Fitting an antibody Fv to a Flavobacterium DUF4406 protein

A surface that mixes exposed hydrophobic side chains with acids and bases poses an awkward problem: a binder has to cover the greasy parts without leaving buried charges unpaired. The site here was such a surface, a mostly helical face of a DUF4406 domain-containing protein from an unclassified Flavobacterium.

Target sequence: MKKKKLYLIGQVPSFIDAFCEAKFRKTQKQLTKSGFIICNPILRLTNDSLERDEAVKLNLQDLMFSDAVYIMPCVSLIEWRKNIELKWALDLKLTMINGMFDATAEAPEPIITKKYRLQTRVSK

Starting Fv: VH: QVQLVQSGAEVKKPGASVKVSCKASGYTNTIGFIHWVRQAPGQRLEWMGDILTNYDFTGYNQKFKGRVTITRDTSASTAYMELSSLRSEDTAVYYCARTEYGTLHSWGQGTLVTVSS VL: DIVMTQSPLSLPVTPGEPASISCRSRQSLVNSDGDNYLAWYLQKPGQSPQLLIYKASNRASGVPDRFSGSGSGTDFTLKISRVEAEDVGVYYCFQLYHMPLTFGGGTKLEIK

The two are predicted to dock like this:
């Protein structure tokens, strides 16, 4: 069975510090343990050979070829209308997984909408 | 299937500008990324830049920055590439291509631009 | 710019025999998801480029199974198990991981 690929959508400040980078890498690690292949945009965004807008453009192309997007808990509801990654995912009608339901101390299985039902496994 | 149809061949003088169009058919308004690639006679393919047509989000090869402008028409499913201050070495076939499967999948037929004195 | 180096530059092949084309990137093309953003194109005389292989090893729709791609990171290979007359043209590798996007110099395949 081919593993599903998830693109991570998370809050990315103008200056990317170690905390931001670690947040994306931790999410990738947890979801990989849950059996997903993870496309992590932070790696391009911290690549010193790419300008910020170049990295964003390439990440938007990566997003369109993912099976679904995983929306990290740090993404606010107000950001949903401003975020180009979310707009692109909505325009592409990609399955969107709301990470708010997966943001626990344990590593719950992601819940997938559209093609997959979003499921949150709370502490167990 | 998306098909890309480009405007016809052009002959230009040095110092002029050329604007090539690329119309996507088979979709309503969502064509995604359109890339521009040129090929001078006997030379390799060369990426010039692209646009995410939904949002006017462009990227350019720095080799052409300042001379190339990529735009879109929101109502016509069309992207444009304009190259200014033309030189004889800009004589090439100019292609548009649409990203699919993580690379340039659908290609237009090409537009020959000839720059001669 | 990421230099994409192809070898050989010219490849004369007897019909029915295998062919192999190498592409090397100065930097890794592997993405965070494990995919290699390397494609192979064939440009037949007088035509637009035609996609053969995407993400290093996946055949595009309609491409015969005699074409295969392999490799990872910086070293990639296109193989044709049994060359046919219709395979004549120039083969290009292409990377979509680093800016600017770059093509290899091309390999001209000819029937001898």

All structures and binding outcomes were computed, and none was checked by experiment. H: and L: mark the antibody's heavy and light chains, each numbered sequentially, and residues without a prefix belong to the target.

In the starting model, H:Phe33, H:Leu52, H:Tyr55 and H:Phe57 covered a patch around Leu60, Ile84 and Trp88, while H:Asp50 paired with Lys57. CDR-L1 made polar contacts with Lys5, Asn40 and Asp62. Each design was built on, and compared with, the best one so far, called the template.

1. H:Asn29His with L:Ser32Thr ranked far lower than the starting template. H:Asn29 in CDR-H1 had no lasting contact with the target, whereas L:Ser32 in CDR-L1 sat against Asn40 and hydrogen-bonded to its backbone. The variant had no reliable binding pose. The serine was the likelier culprit, but this pair could not establish that.

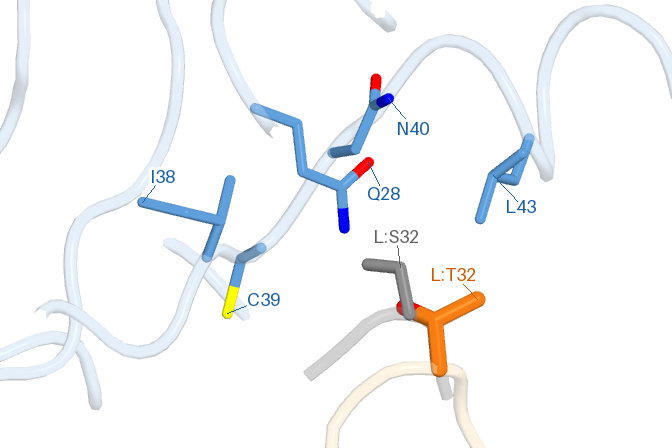
L:Ser32Thr beside Cys39, Asn40 and Leu43, with the old side chain in gray, the new one in orange and target residues in blue. Throughout, dashed lines are the polar contacts of just the one model drawn; the text follows the consensus of the predictions, so the two can differ.

2. Predicted affinity fell sharply with H:Gly102Ser and L:Ser32Val, and the Fv could not be placed with confidence. Valine has no hydroxyl to offer the Asn40 backbone. H:Gly102 only grazed Phe65, but replacing a glycine could have restricted the shape of CDR-H3, so either mutation may have contributed.

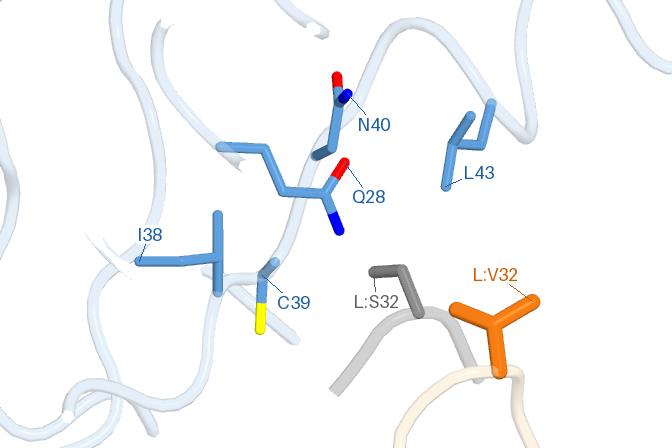
L:Ser32Val with Ile38, Cys39 and Asn40.

3. H:Asn54Gln plus L:Gln27Arg was predicted to destabilize the complex severely. H:Asn54 in CDR-H2 had brushed Trp88 and Asp91, and L:Gln27 in CDR-L1 had no consistent partner. Such slight contacts did not explain the loss, and there was no dependable new pose to inspect.

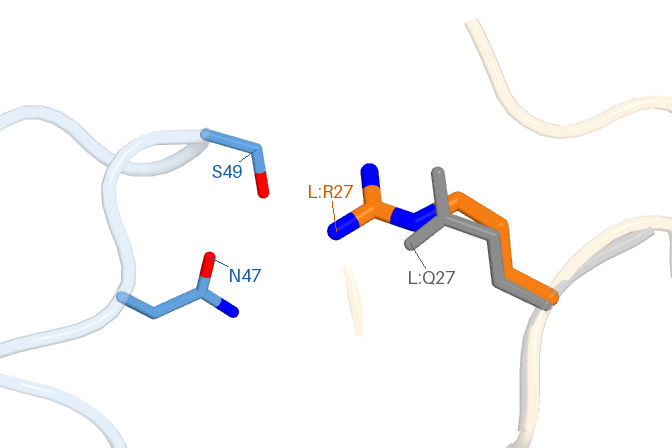
L:Gln27Arg overlaid on the template's pose, near Asn47 and Ser49.

4. L:Ser32Thr alone ranked far lower and gave no trustworthy pose, so it was enough to account for design 1. Threonine keeps the hydroxyl but, like valine, branches at the beta carbon. The space against Asn40 probably had no room for the extra methyl group.

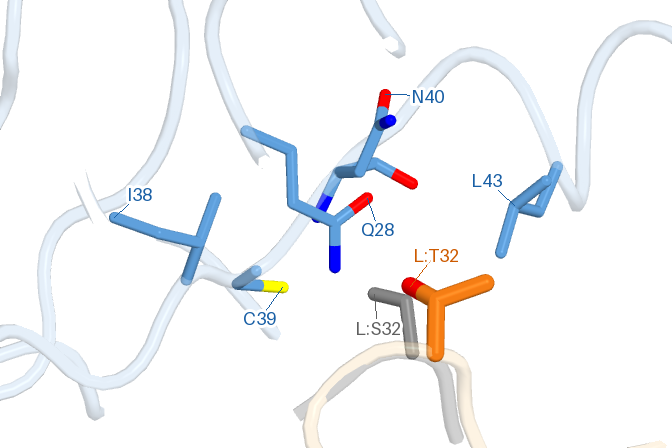
L:Ser32Thr on the template's pose, with Gln28, Asn40 and Leu43.

5. L:Asp35Gln caused a large decrease in predicted affinity. This CDR-L1 aspartate had formed a salt bridge with Lys5, and without it the binding mode became uncertain. Glutamine can hydrogen-bond but is neutral and longer, which suggested that polarity alone was insufficient opposite this lysine.

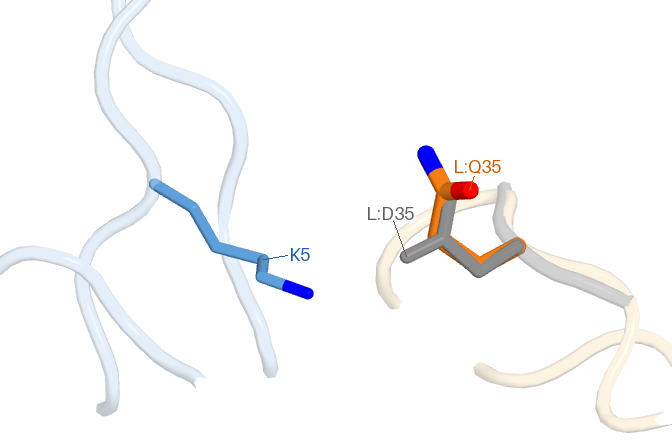
L:Asp35Gln and Lys5, in the template's pose.

6. H:Asn29His with L:Tyr97Phe left the ranking essentially unchanged. The histidine, like the asparagine, found no steady partner. In CDR-L3, phenylalanine lay against Arg44 as tyrosine had, so that contact apparently needed only the ring. Neither mutation was carried forward from this design.

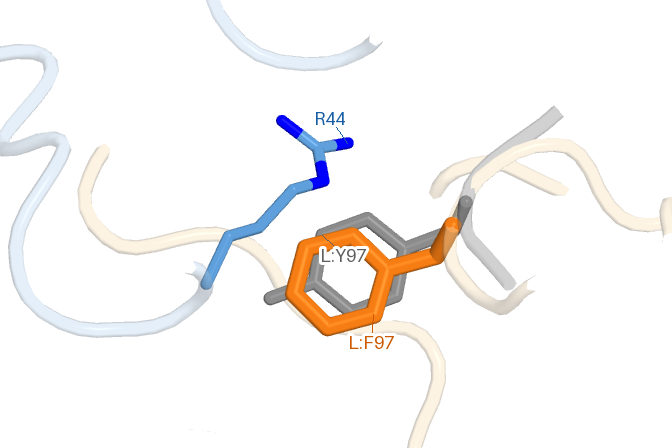
L:Tyr97Phe next to Arg44.

7. Combining H:Asn29His with H:Asn54Gln was predicted to destabilize the complex greatly, and no convincing pose emerged. The histidine had been tolerated in design 6, while both designs containing H:Gln54 had fared badly. That pointed to the longer amide fitting poorly beside Trp88 and Asp91, although it was never tested alone.

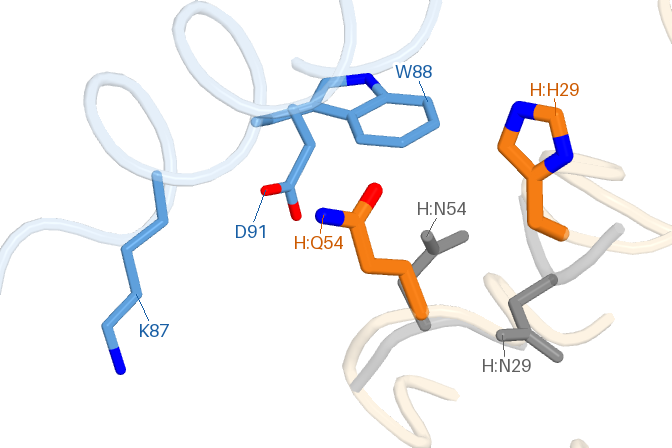
H:Asn54Gln and H:Asn29His on the template's pose, with Lys87, Trp88 and Asp91.

8. H:Tyr101Trp with L:Lys55Phe ranked far higher and became the template. In CDR-H3, the tyrosine had only skimmed Phe65, whereas tryptophan packed against it and hydrogen-bonded to its backbone. In CDR-L2, a lysine close to the like-charged Lys5 gave way to a ring that also met Phe65. Elsewhere, L:Leu96 reached Phe65, H:Phe33 reached Trp88 and H:Asn54 bonded to Asp91, while L:Asn31 lost its bond to Asp62 and L:Met99 its contact with Lys57. Better burial of Phe65 and relief of charge repulsion were both plausible causes, and the two mutations' shares could not be separated.

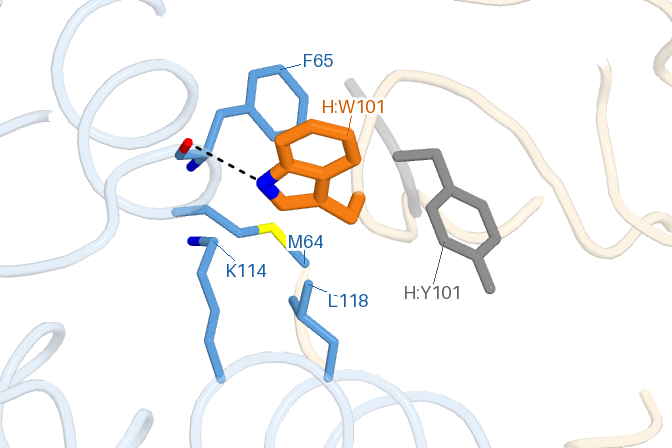
H:Tyr101Trp near Met64, Phe65 and Leu118, with the old binder overlaid on the new pose.

9. Against this new template, H:Trp101Glu with L:Tyr37Leu decreased predicted affinity steeply and left the pose unresolved. Glutamate replaced the large ring on Phe65 with a charge. Leucine could not reproduce the hydrogen bond from L:Tyr37 in CDR-L1 to Asp62, and might also have fitted less well against Asp62 and Phe65. Either loss could have been responsible.

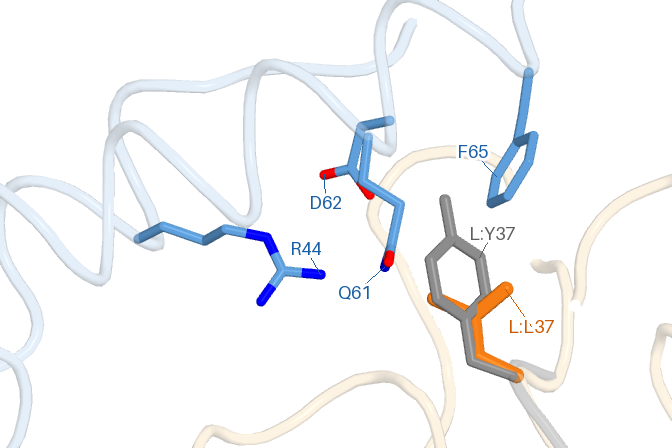
L:Tyr37Leu on the template's pose, among Gln61, Asp62 and Phe65.

10. H:Glu100Arg ranked far lower, with no credible pose. This CDR-H3 glutamate had made only glancing contact with Met64 and Phe65, which did not explain the result. One possibility was that a positive charge was unwelcome near the target's lysine- and arginine-rich tail.

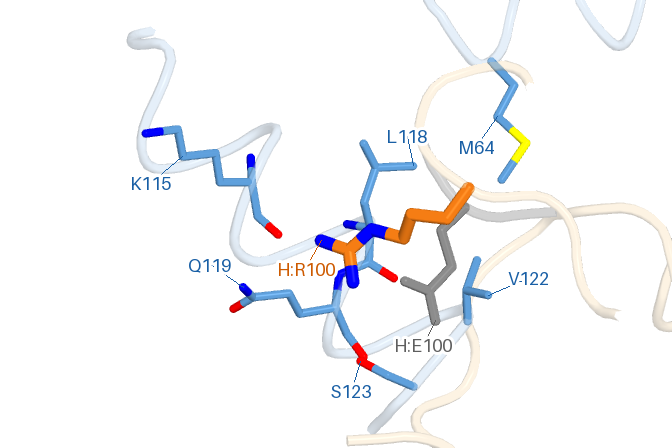
H:Glu100Arg on the template's pose, with Met64, Lys115 and Leu118.

11. H:Leu52Trp was predicted to be strongly destabilizing. The CDR-H2 leucine had rested against Trp88, and the variant settled into no well-defined complex. An indole was probably too bulky for a patch already shared with H:Phe33 and H:Tyr55.

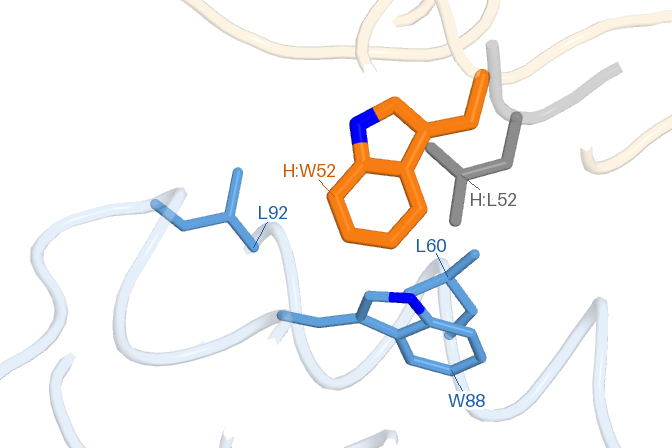
H:Leu52Trp with Leu60, Trp88 and Leu92.

12. Two CDR-H1 mutations, H:Tyr27Gln and H:Ile31Tyr, greatly lowered predicted affinity. H:Tyr27 had leaned on Thr120 in the target's tail, while H:Ile31 had no persistent contact. Without a reliable pose, the effect of removing one ring could not be told from that of adding another.

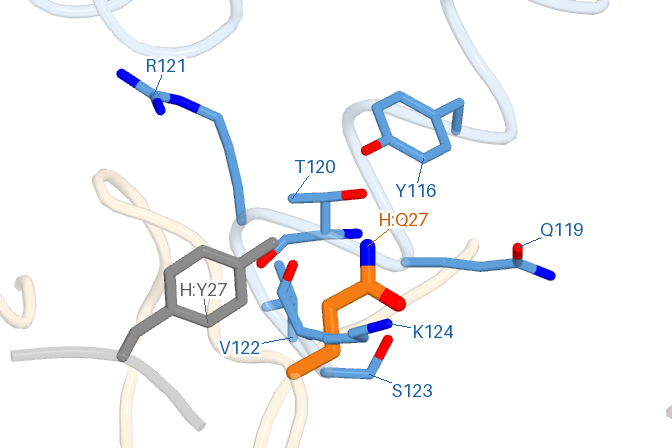
H:Tyr27Gln on the template's pose, near Gln119, Thr120 and Arg121.

13. H:Tyr27Gln by itself also ranked far lower. Glutamine did not keep the Thr120 contact, H:Trp101 lost both its packing and its hydrogen bond at Phe65, and H:Phe33 left Trp88. The contacts of L:Asn31 with Asp62 and L:Met99 with Lys57 returned. Much of design 8's rearrangement was thus undone, suggesting that the tyrosine helped position the heavy-chain loops.

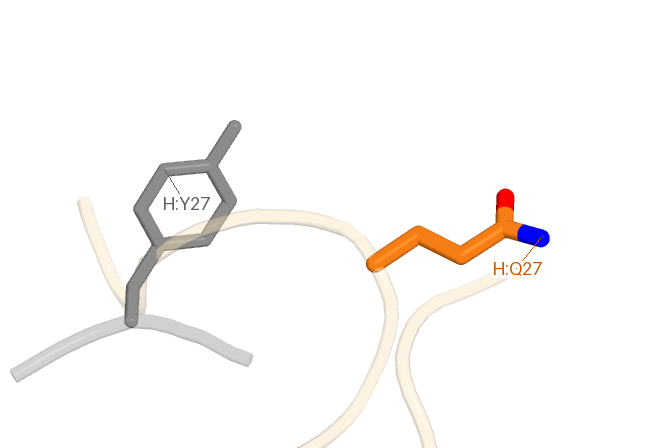
H:Tyr27Gln with the old binder overlaid on the new pose and no target residue close enough to draw.

14. L:Ser32Asp with L:Phe55Tyr brought a large drop in predicted affinity and an indeterminate pose. Aspartate put a larger, charged group where serine had bonded to the Asn40 backbone, and tyrosine added a hydroxyl to a ring touching Phe65. Earlier results cast more suspicion on the serine mutation, without clearing the tyrosine.

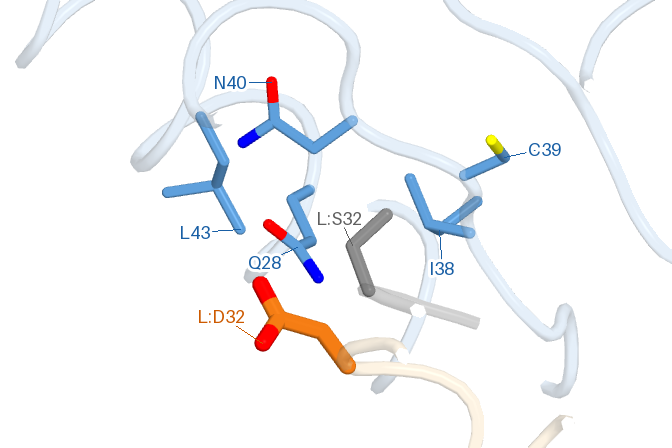
L:Ser32Asp on the template's pose, beside Ile38, Cys39 and Asn40.

15. L:Asp33Tyr was predicted to destabilize the complex heavily, and no pose was well supported. This CDR-L1 aspartate had nestled against Lys5 and Cys39 and formed a salt bridge with the lysine. Lost charge, as in design 5, was a likely cause, perhaps compounded by bulk.

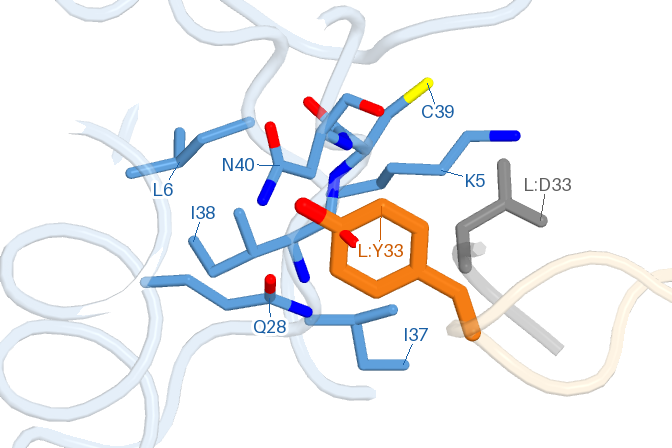
L:Asp33Tyr on the template's pose, with Lys5, Ile37 and Cys39.

16. With L:Leu96Thr, the design ranked far lower. The CDR-L3 leucine had contacted Phe65 and made a backbone hydrogen bond with Gln61, but threonine merely brushed Leu58 and Gln61. The pose shifted, separating H:Phe33 from Trp88, H:Asn54 from Asp91 and H:Thr99 from Met64. Leucine's hydrophobic reach seemed to help orient the whole Fv.

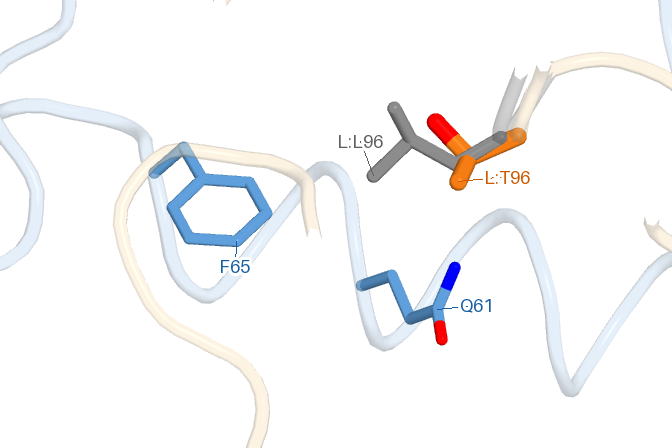
L:Leu96Thr with Gln61 and Phe65.

17. L:Tyr97Phe alone increased predicted affinity and was kept. Both residues packed against Arg44 and made a backbone hydrogen bond with it. The differences lay at H:Trp101, which gained contacts with Ser66 and Arg121 and lost its bond to the Phe65 backbone, so local contacts did not explain the gain. Design 6 had shown no benefit, but it used a different template and also carried H:Asn29His.

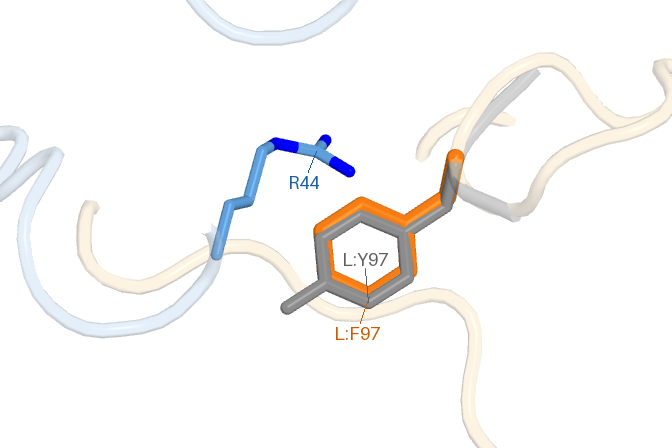
L:Tyr97Phe alongside Arg44.

Design 17 was the best overall. It carried H:Tyr101Trp, L:Lys55Phe and L:Tyr97Phe, ranked far higher than the start and had a confidently predicted interface.

Final Fv: VH: QVQLVQSGAEVKKPGASVKVSCKASGYTNTIGFIHWVRQAPGQRLEWMGDILTNYDFTGYNQKFKGRVTITRDTSASTAYMELSSLRSEDTAVYYCARTEWGTLHSWGQGTLVTVSS VL: DIVMTQSPLSLPVTPGEPASISCRSRQSLVNSDGDNYLAWYLQKPGQSPQLLIYFASNRASGVPDRFSGSGSGTDFTLKISRVEAEDVGVYYCFQLFHMPLTFGGGTKLEIK

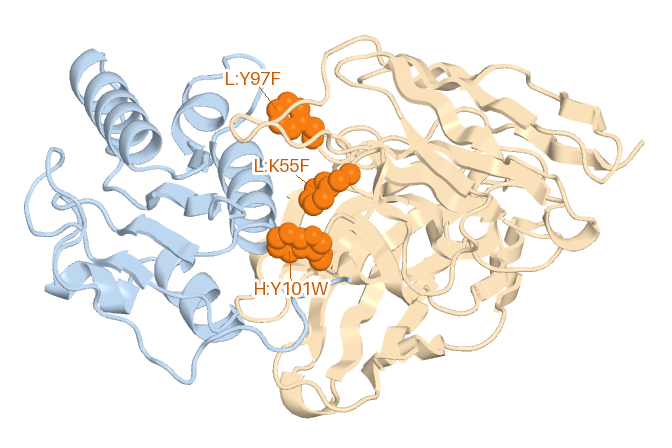
The whole final complex, with the target in pale blue, the Fv in pale orange and side chains that differ from the start as orange spheres.

Overall, the predictions favored surrounding Phe65 with aromatic and aliphatic side chains: H:Trp101, L:Phe55, L:Leu96 and L:Tyr37, the last also bonding to Asp62. Near Lys5 they favored the acids L:Asp33 and L:Asp35, and probably the absence of a facing lysine. Small L:Ser32 suited the Asn40 backbone, L:Phe97 suited Arg44, and H:Tyr27 mattered despite its modest contact. On the Leu60 and Trp88 patch, the models preferred leucine to tryptophan at H:52 and, less certainly, asparagine to glutamine at H:54. H:Phe33, H:Tyr55, H:Phe57 and the H:Asp50 salt bridge to Lys57 also carried the interface, though they were never varied. The predictions argued against branching at L:32, removing either acid opposite Lys5, placing arginine at H:100, or trading H:Tyr27 or L:Leu96 for a smaller polar residue.